Reading antibody mutations against plant small nuclear ribonucleoprotein G

The target is small nuclear ribonucleoprotein G from Viridiplantae: MSRSGQPPDLKKYMDKQLQIKLNANRLVTGTLRGFDQFMNLVIDNTVEVNGNDKNEIGMVVIRGNSVVTIEALEPVARPQQ

The starting antibody Fv, numbered sequentially along each chain, is: VH: QVQLQESGPGLVKPSETLSLTCTVSGFSISDDQWHWVRQAPGKGLEWLGVIDGDGDTLYNTPFTSRLTISVDTSKNQFSLKLSSVTAADTAVYYCARTYLVSIDHWGQGTLVTVSS VL: EIVLTQSPDFQSVTPKEKVTITCRASQSVYFLLHWYQQKPDQSPKLLIKHARKLASGIPSRFSGSGSGTDFTLTINSLEAEDAATYYCQQNHDDPYTFGQGTKLEIK

A model of the two together, with the target as the first chain:
């Protein structure tokens, strides 16, 4: 696994509402504001979801090694060509 | 508290290899990303490269043929080797840690002079 | 490579004045722009992370703003101890790059 490659498709998720599954079955939603080559994510308007409890935690950075899955909660750019 | 300390020879002859070690204390080297940054006298900061705890690296483009960054988890150290040095490689060399997305800790720096 | 261009290169300033330093990226770095302070003969110190967030232990007179390509570091009431060189840095895309620096001196 080389860091000379690109993170998978994170650019298409910029400024989109995401659902992010973390280690230990933690779940957050928020808006993607940035990322680096190690998949560290700057997320804004972040809400941590624990069952029916929602906890607003503002702008946070999520470590790339804590991320299990990333899912867009709104449409992302469709492949046109 | 995280502390980083550069060590190595302060004088290196032209065409030889510059070799430095950064000793990390207060944190496991496996957990974050670790940088080398240099600053020539009177000049700005120049990023050389980064390594993570798994040994994955990124190098600044002009250095890809000369630069090796490696990690030794058993000693909690990471290192720099820069081959074929010239006077242009004279600089203060810093090791540094990225915590999350930003560099939050820097070593005190070590001056390396390339001269005959 | 993403070039970061700071303005000004140098400024002589009076204590208690507001100081503004800009950083322009040659292409978008989104929020992955950070600011560092380096005093003479010292290592750099993190001031502002991901464009807008004050780093731990940094006085509230410092602030950052912007996103994308245009960023600003502001010192709202300059203190004598703020005489230093300031650098912006991006780590959105490799190679990671620094701006050329902005040196502040006290009159």
């Amino acid at each position: 696994m080389s860091r000379s490659g690109q993170p998978p498709d994170l650019k298409k998720y910029m400024d989109k509402q995401l659902q992010i599954k973390l280690n230990a079955n933690r779940l957050v939603t928020g808006t993607l504001r940035g990322f680096d080559q190690f998949m560290n994510l700057v997320i804004d308007n972040t809400v941590e979801v624990n069952g029916n409890d929602k906890n607003e935690i503002g702008m946070v950075v999520i470590r790339g090694n804590s991320v299990v899955t990333i899912e867009a909660l709104e449409p992302v750019a469709r492949p046109q060509q | 508290q995280v502390q980083l300390q550069e060590s190595g020879p302060g004088l290196v002859k032209p065409s030889e290899t510059l070799s430095l070690t950064c000793t990390v204390s207060g944190f496991s080297i496996s957990d974050d990303q670790w940088h080398w940054v240099r600053q020539a006298p009177g000049k700005g900061l120049e990023w050389l490269g980064v390594i993570d705890g798994d040994g994955d690296t990124l190098y600044n483009t002009p250095f890809t043929s000369r630069l090796t960054i490696s990690v030794d988890t058993s000693k909690n150290q990471f290192s720099l080797k820069l081959s074929s040095v010239t006077a242009a490689d004279t600089a203060v060399y810093y090791c540094a840690r990225t915590y999350l997305v930003s560099i939050d800790h820097w070593g005190q720096g070590t001056l390396v002079t390339v001269s005959s | 490579e993403i070039v970061l261009t700071q303005s000004p290169d140098f400024q002589s300033v009076t204590p208690k004045e507001k100081v503004t330093i800009t950083c322009r990226a040659s292409q978008s770095v989104y929020f992955l722009l950070h600011w560092y302070q380096q005093k003479p003969d010292q290592s750099p110190k993190l001031l502002i992370k991901h464009a807008r967030k004050l780093a731990s232990g940094i006085p509230s007179r410092f602030s950052g703003s912007g996103s994308g390509t245009d960023f600003t570091l502001t010192i709202n009431s300059l203190e004598a101890e703020d005489a230093a060189t300031y650098y912006c840095q991006q780590n959105h895309d490799d190679p990671y790059t620094f701006g050329q620096g902005t040196k502040l001196e006290i009159k």

Every structure and every effect on binding described here is a computed prediction, not a measurement.

Heavy-chain L100, in CDR-H3, rests against target V61 and R63 while its backbone hydrogen-bonds to target N40. Is predicted binding weaker or stronger with L100→F?

Result: Much weaker. The mutant has no reliable modelled position on the target, perhaps because the rigid ring needs more room than this spot offers. The starting design remains the parent sequence, on which the next mutant is built.

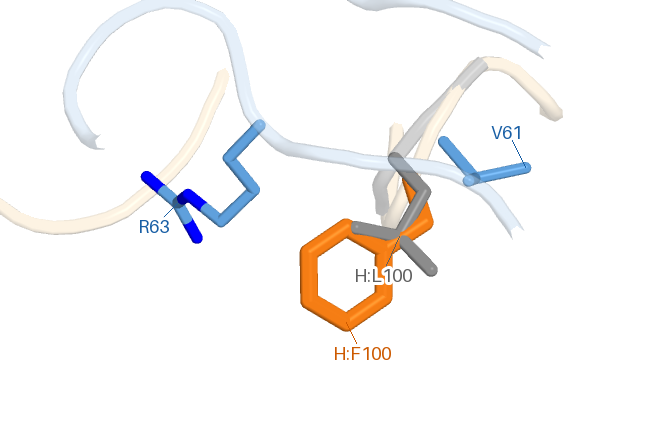
Heavy-chain L100→F beside target V61 and R63, with the old side chain gray, the new one orange and target residues blue. Dashes in these pictures mark polar contacts in a single prediction; only those that persist from model to model count as bonds in the text.

Heavy-chain L58, in CDR-H2, touches target R3, Q37 and F38. Is the L58→E mutant expected to lose affinity?

Result: Yes, a large loss is predicted, and leucine stays. No convincing complex emerges. A likely reason is the cost of stripping water from a carboxylate beside the nonpolar ring of target F38.

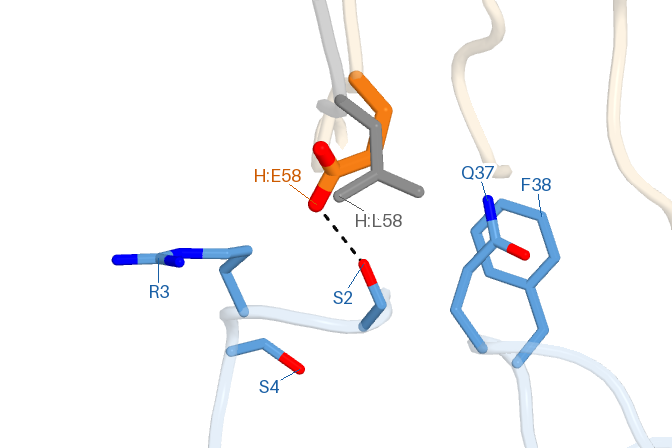
Heavy-chain L58→E with target R3, Q37 and F38.

Back at heavy-chain L100, the mutation L100→G removes the side chain that meets target V61 and R63. Is complex formation predicted to be favoured or disfavoured?

Result: Favoured, and G100 enters the parent sequence. The backbone hydrogen bond to target N40 survives, although the leucine's packing is gone and heavy-chain L58 leaves target R3. Heavy-chain Y99 now lies against target R63, heavy-chain Q33 hydrogen-bonds to target N40, and the heavy-chain D31 backbone bonds to target N65. Losing bulk seems to let neighbouring residues settle closer.

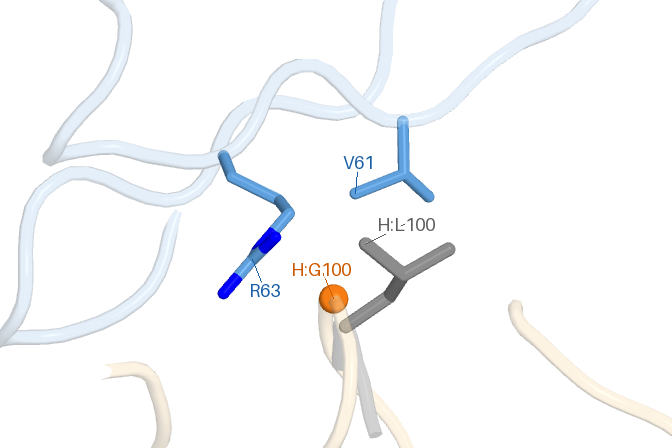
Heavy-chain L100→G with target V61 and R63.

Light-chain L32, in CDR-L1, sits against target G34 and F35. Would L32→K help or hurt the modelled interaction?

Result: Hurt, severely, so leucine is kept. The mutant cannot be placed with confidence. Lysine probably brings a charge into a close-fitting spot better suited to a hydrocarbon side chain.

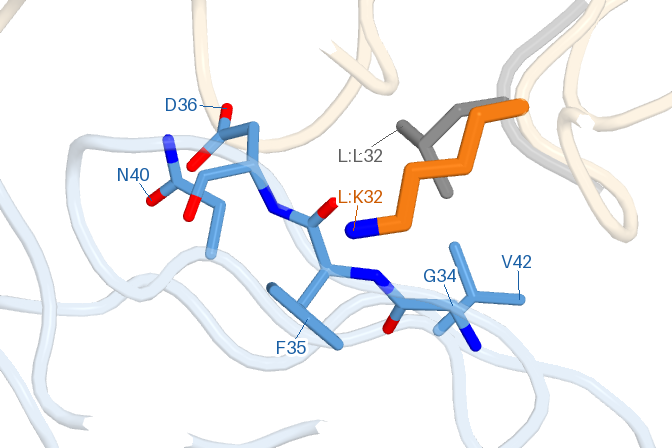
Light-chain L32→K, overlaid on the parent's pose, near target G34, F35 and D36.

Light-chain F31, in CDR-L1, contacts target R33 and M59 and shares a backbone-to-backbone hydrogen bond with that arginine. Light-chain N91, in CDR-L3, only grazes target D36. Do F31→L and N91→H together favour or disfavour predicted binding?

Result: They disfavour it, and neither is kept. Light-chain L31 retains the packing but loses the backbone bond, while light-chain H91 touches and hydrogen-bonds to target D36. Light-chain Y96 gains contact with target F38, but heavy-chain L58 and V101 lose target Q37 and V42, respectively. The losses may outweigh the gains, though neither mutation can be blamed alone.

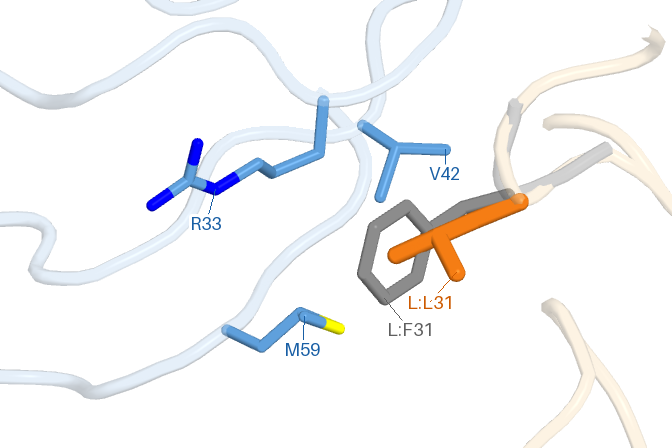
Light-chain F31→L with target R33, V42 and M59.

Light-chain F31 and L32 together cover target R33, G34, F35 and M59. Is the binder expected to be weaker or stronger with F31→R and L32→F?

Result: Far weaker in the prediction, with no dependable bound structure, so both are dropped. The new arginine may repel target R33, the new ring may crowd the target backbone at G34, or both may happen.

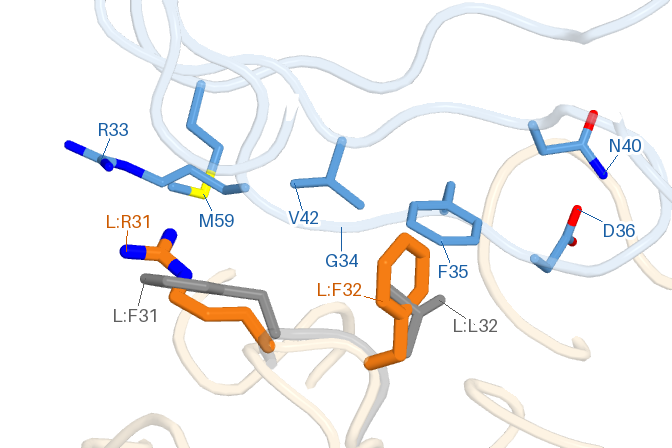
Light-chain F31→R and L32→F, overlaid on the parent's pose, with target R33, G34, F35 and M59.

Light-chain Y96, in CDR-L3, lightly brushes target D36, Q37 and F38. Does the Y96→R mutant lose predicted affinity?

Result: Yes, computed affinity falls, and tyrosine stays. The arginine forms a salt bridge with target D36 and a hydrogen bond to target Q37, while light-chain D93 loses its own bond to that glutamine. These contacts do not readily explain the decline, and they show that a new salt bridge is no guarantee of improvement.

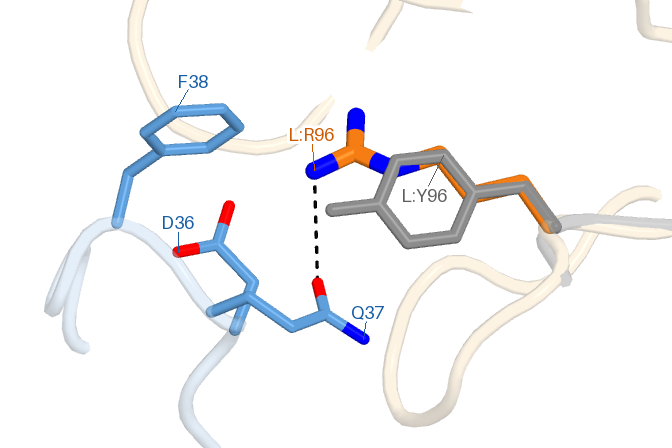
Light-chain Y96→R with target D36, Q37 and F38.

Heavy-chain V101, in CDR-H3, nestles among target N40, V42 and V61. Is modelled complex formation favoured or disfavoured by V101→L?

Result: Strongly disfavoured, so valine remains. No trustworthy arrangement of the complex is found. Since both side chains are hydrophobic, the trouble is probably shape, with leucine reaching too far into a snug site.

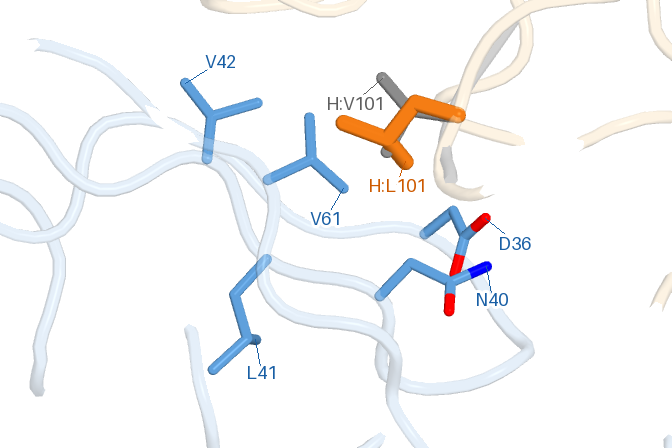
Heavy-chain V101→L with target N40, V42 and V61.

Heavy-chain D32, in CDR-H1, forms a salt bridge with target R63, and heavy-chain D52, in CDR-H2, lies against target F38. Would D32→E with D52→N help or hurt the predicted interaction?

Result: Neither, really, and the parent sequence is unchanged. Glutamate keeps the salt bridge and asparagine keeps the packing. The heavy-chain D31 backbone loses hydrogen bonds to target R63 and N65, and heavy-chain Q33 loses its bond to target N40. Preserving charge at one position and size at the other appears to be enough.

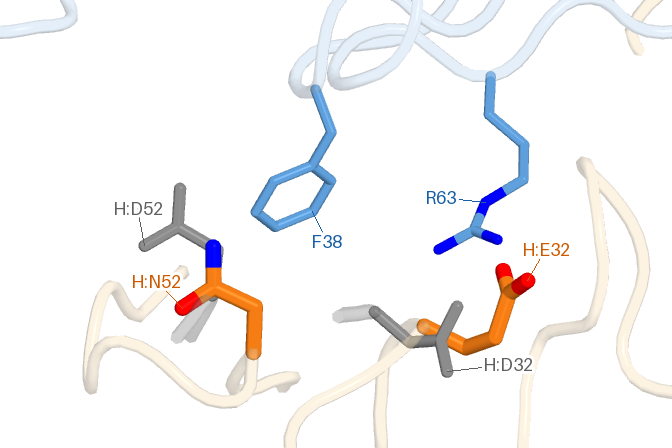
Heavy-chain D32→E and D52→N with target F38 and R63.

Light-chain Y30, in CDR-L1, leans on target M14. Does Y30→D favour or disfavour computed binding?

Result: It disfavours it and is set aside. Aspartate still touches target M14, and light-chain Y96 gains a hydrogen bond to target Q37. However, light-chain D93 loses its bond to that residue, and light-chain H92 loses both its packing and its hydrogen bond with target F35. A small charged group probably suits methionine less well than a ring does, and the disturbance seems to spread to CDR-L3.

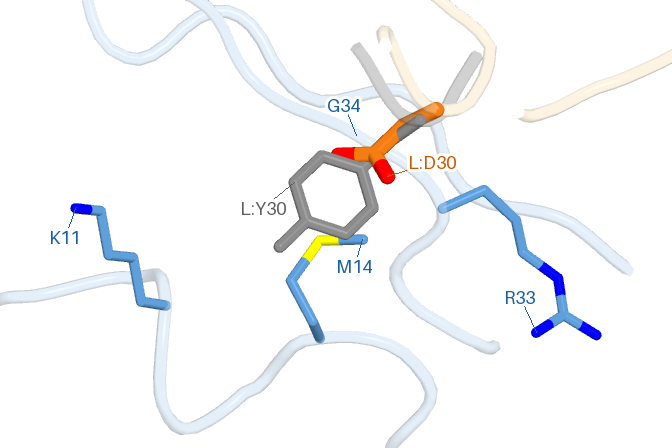
Light-chain Y30→D with target K11, M14, R33 and G34.

Heavy-chain V50, in CDR-H2, is one of the residues surrounding target F38. Is modelled binding weaker or stronger with V50→Y?

Result: Much weaker, and valine is retained. The mutant's placement is uncertain, but tyrosine plausibly fills space that the target's own ring needs.

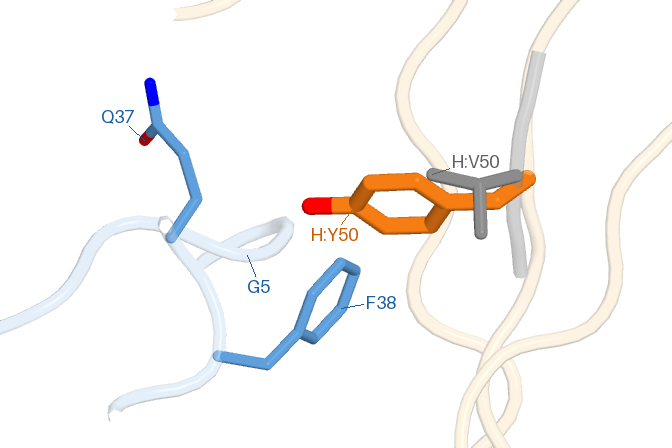
Heavy-chain V50→Y, overlaid on the parent's pose, with target G5, Q37 and F38.

Heavy-chain D52 also borders target F38. Is the D52→Y mutant expected to lose affinity?

Result: Yes, predicted affinity drops sharply, no credible complex appears, and aspartate stays. Similarly sized asparagine is tolerated here alongside heavy-chain D32→E, which suggests that bulk matters more than the lost charge.

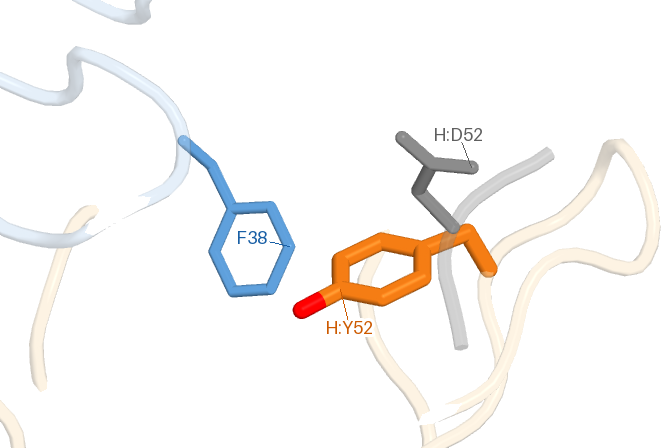
Heavy-chain D52→Y with target F38.

Heavy-chain D56, in CDR-H2, makes only glancing contact with target R3, S4 and F38. Is complex formation predicted to be favoured or disfavoured by D56→Q?

Result: Favoured, and Q56 joins heavy-chain G100 in the parent sequence. Glutamine rests against target F38. Its longer, neutral side chain probably reaches the ring more comfortably than a short carboxylate can.

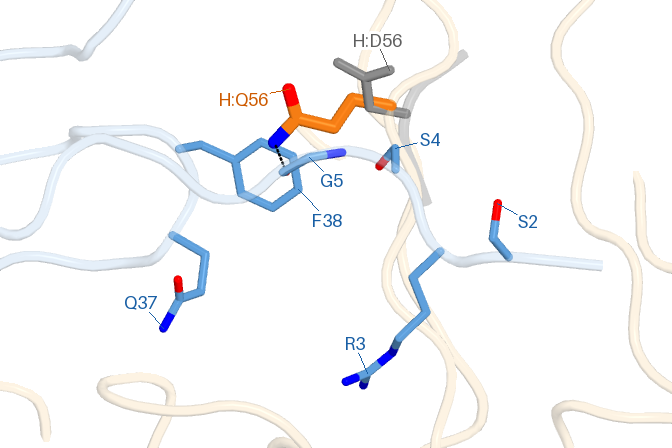
Heavy-chain D56→Q with target R3, S4, Q37 and F38.

Light-chain H92, in CDR-L3, touches target F35 and hydrogen-bonds to that residue's backbone, while its own backbone bonds to target Q37. Would H92→Y help or hurt the modelled interaction?

Result: Neither, so histidine stays. Tyrosine gives up the hydrogen bond to target F35, preserves the other contacts and also reaches target M14. The extra packing may roughly repay the lost bond.

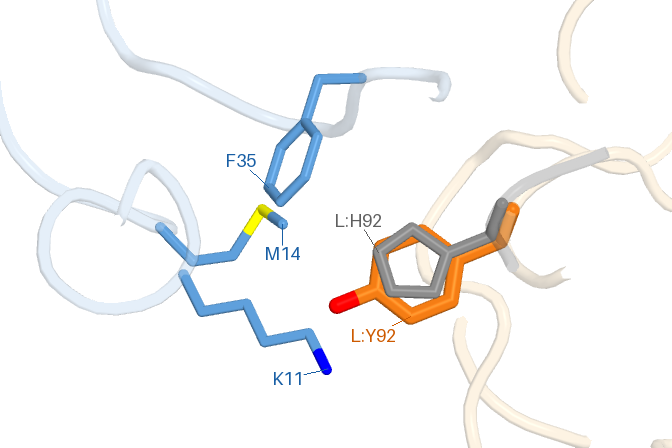
Light-chain H92→Y with target K11, M14 and F35.

Heavy-chain T98, in CDR-H3, has no consistent contact with the target, while light-chain Y30 meets target M14. Do heavy-chain T98→Q and light-chain Y30→W together favour or disfavour predicted binding?

Result: They favour it, and both enter the parent sequence. Glutamine hydrogen-bonds to target D36, and tryptophan spans target M14 and D15. Longer polar reach and a broader aromatic face could each contribute, but their shares cannot be separated.

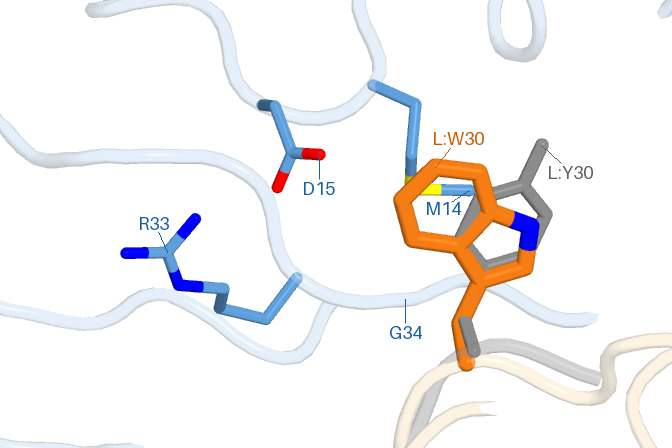
Light-chain Y30→W with target M14, D15, R33 and G34.

Heavy-chain D32 pairs with the charge of target R63, and light-chain H50, in CDR-L2, covers target V42, M59 and V61. Is predicted binding weaker or stronger with heavy-chain D32→L and light-chain H50→A?

Result: Far weaker, with no well-defined complex, and neither is kept. Leucine cannot form the salt bridge, and alanine likely leaves the hydrophobic patch poorly covered. Either or both could be responsible.

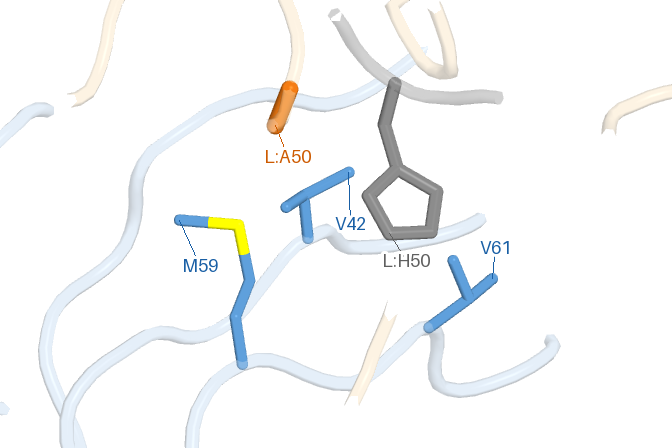
Light-chain H50→A with target V42, M59 and V61.

The best design overall is predicted to bind far better than the start, with a confidently modelled interface. It carries heavy-chain D56→Q, T98→Q and L100→G, plus light-chain Y30→W.

Its sequence is: VH: QVQLQESGPGLVKPSETLSLTCTVSGFSISDDQWHWVRQAPGKGLEWLGVIDGDGQTLYNTPFTSRLTISVDTSKNQFSLKLSSVTAADTAVYYCARQYGVSIDHWGQGTLVTVSS VL: EIVLTQSPDFQSVTPKEKVTITCRASQSVWFLLHWYQQKPDQSPKLLIKHARKLASGIPSRFSGSGSGTDFTLTINSLEAEDAATYYCQQNHDDPYTFGQGTKLEIK

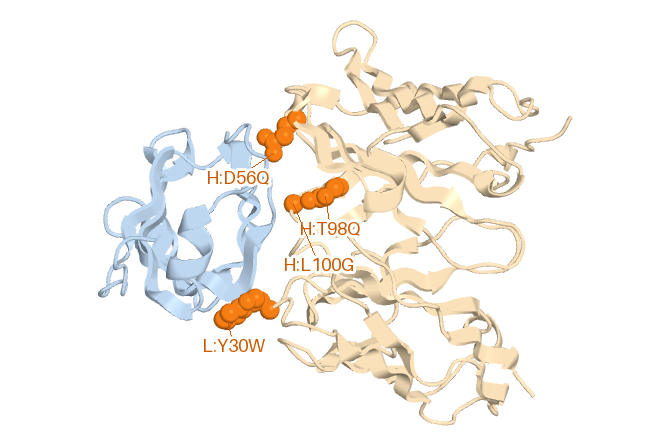
The whole final complex, with the target pale blue, the binder pale orange and side chains that differ from the start as orange spheres.

The predictions favour a binder that surrounds target F38 with modestly sized side chains: heavy-chain Q33, V50, D52, Q56 and L58. In CDR-H3 they favour glycine at heavy-chain 100, whose backbone bonds to target N40, and compact valine at 101 against target V42 and V61. An acidic residue at heavy-chain 32 pairs with target R63, and heavy-chain Q98 offers target D36 a neutral hydrogen-bond partner.

On the light chain, the favoured pattern is an aromatic residue at 30 over target M14, phenylalanine at 31 along target R33, and leucine at 32 against target G34 and F35. Light-chain H50 covers the hydrophobic patch around target M59, and light-chain 92 accepts histidine or tyrosine.

The predictions argue against added bulk at heavy-chain 50, 52, 100 and 101, and against new charges at heavy-chain 58 or light-chain 30, 32 and 96. They also disfavour giving up the salt bridge to target R63 and the light-chain H50 ring together.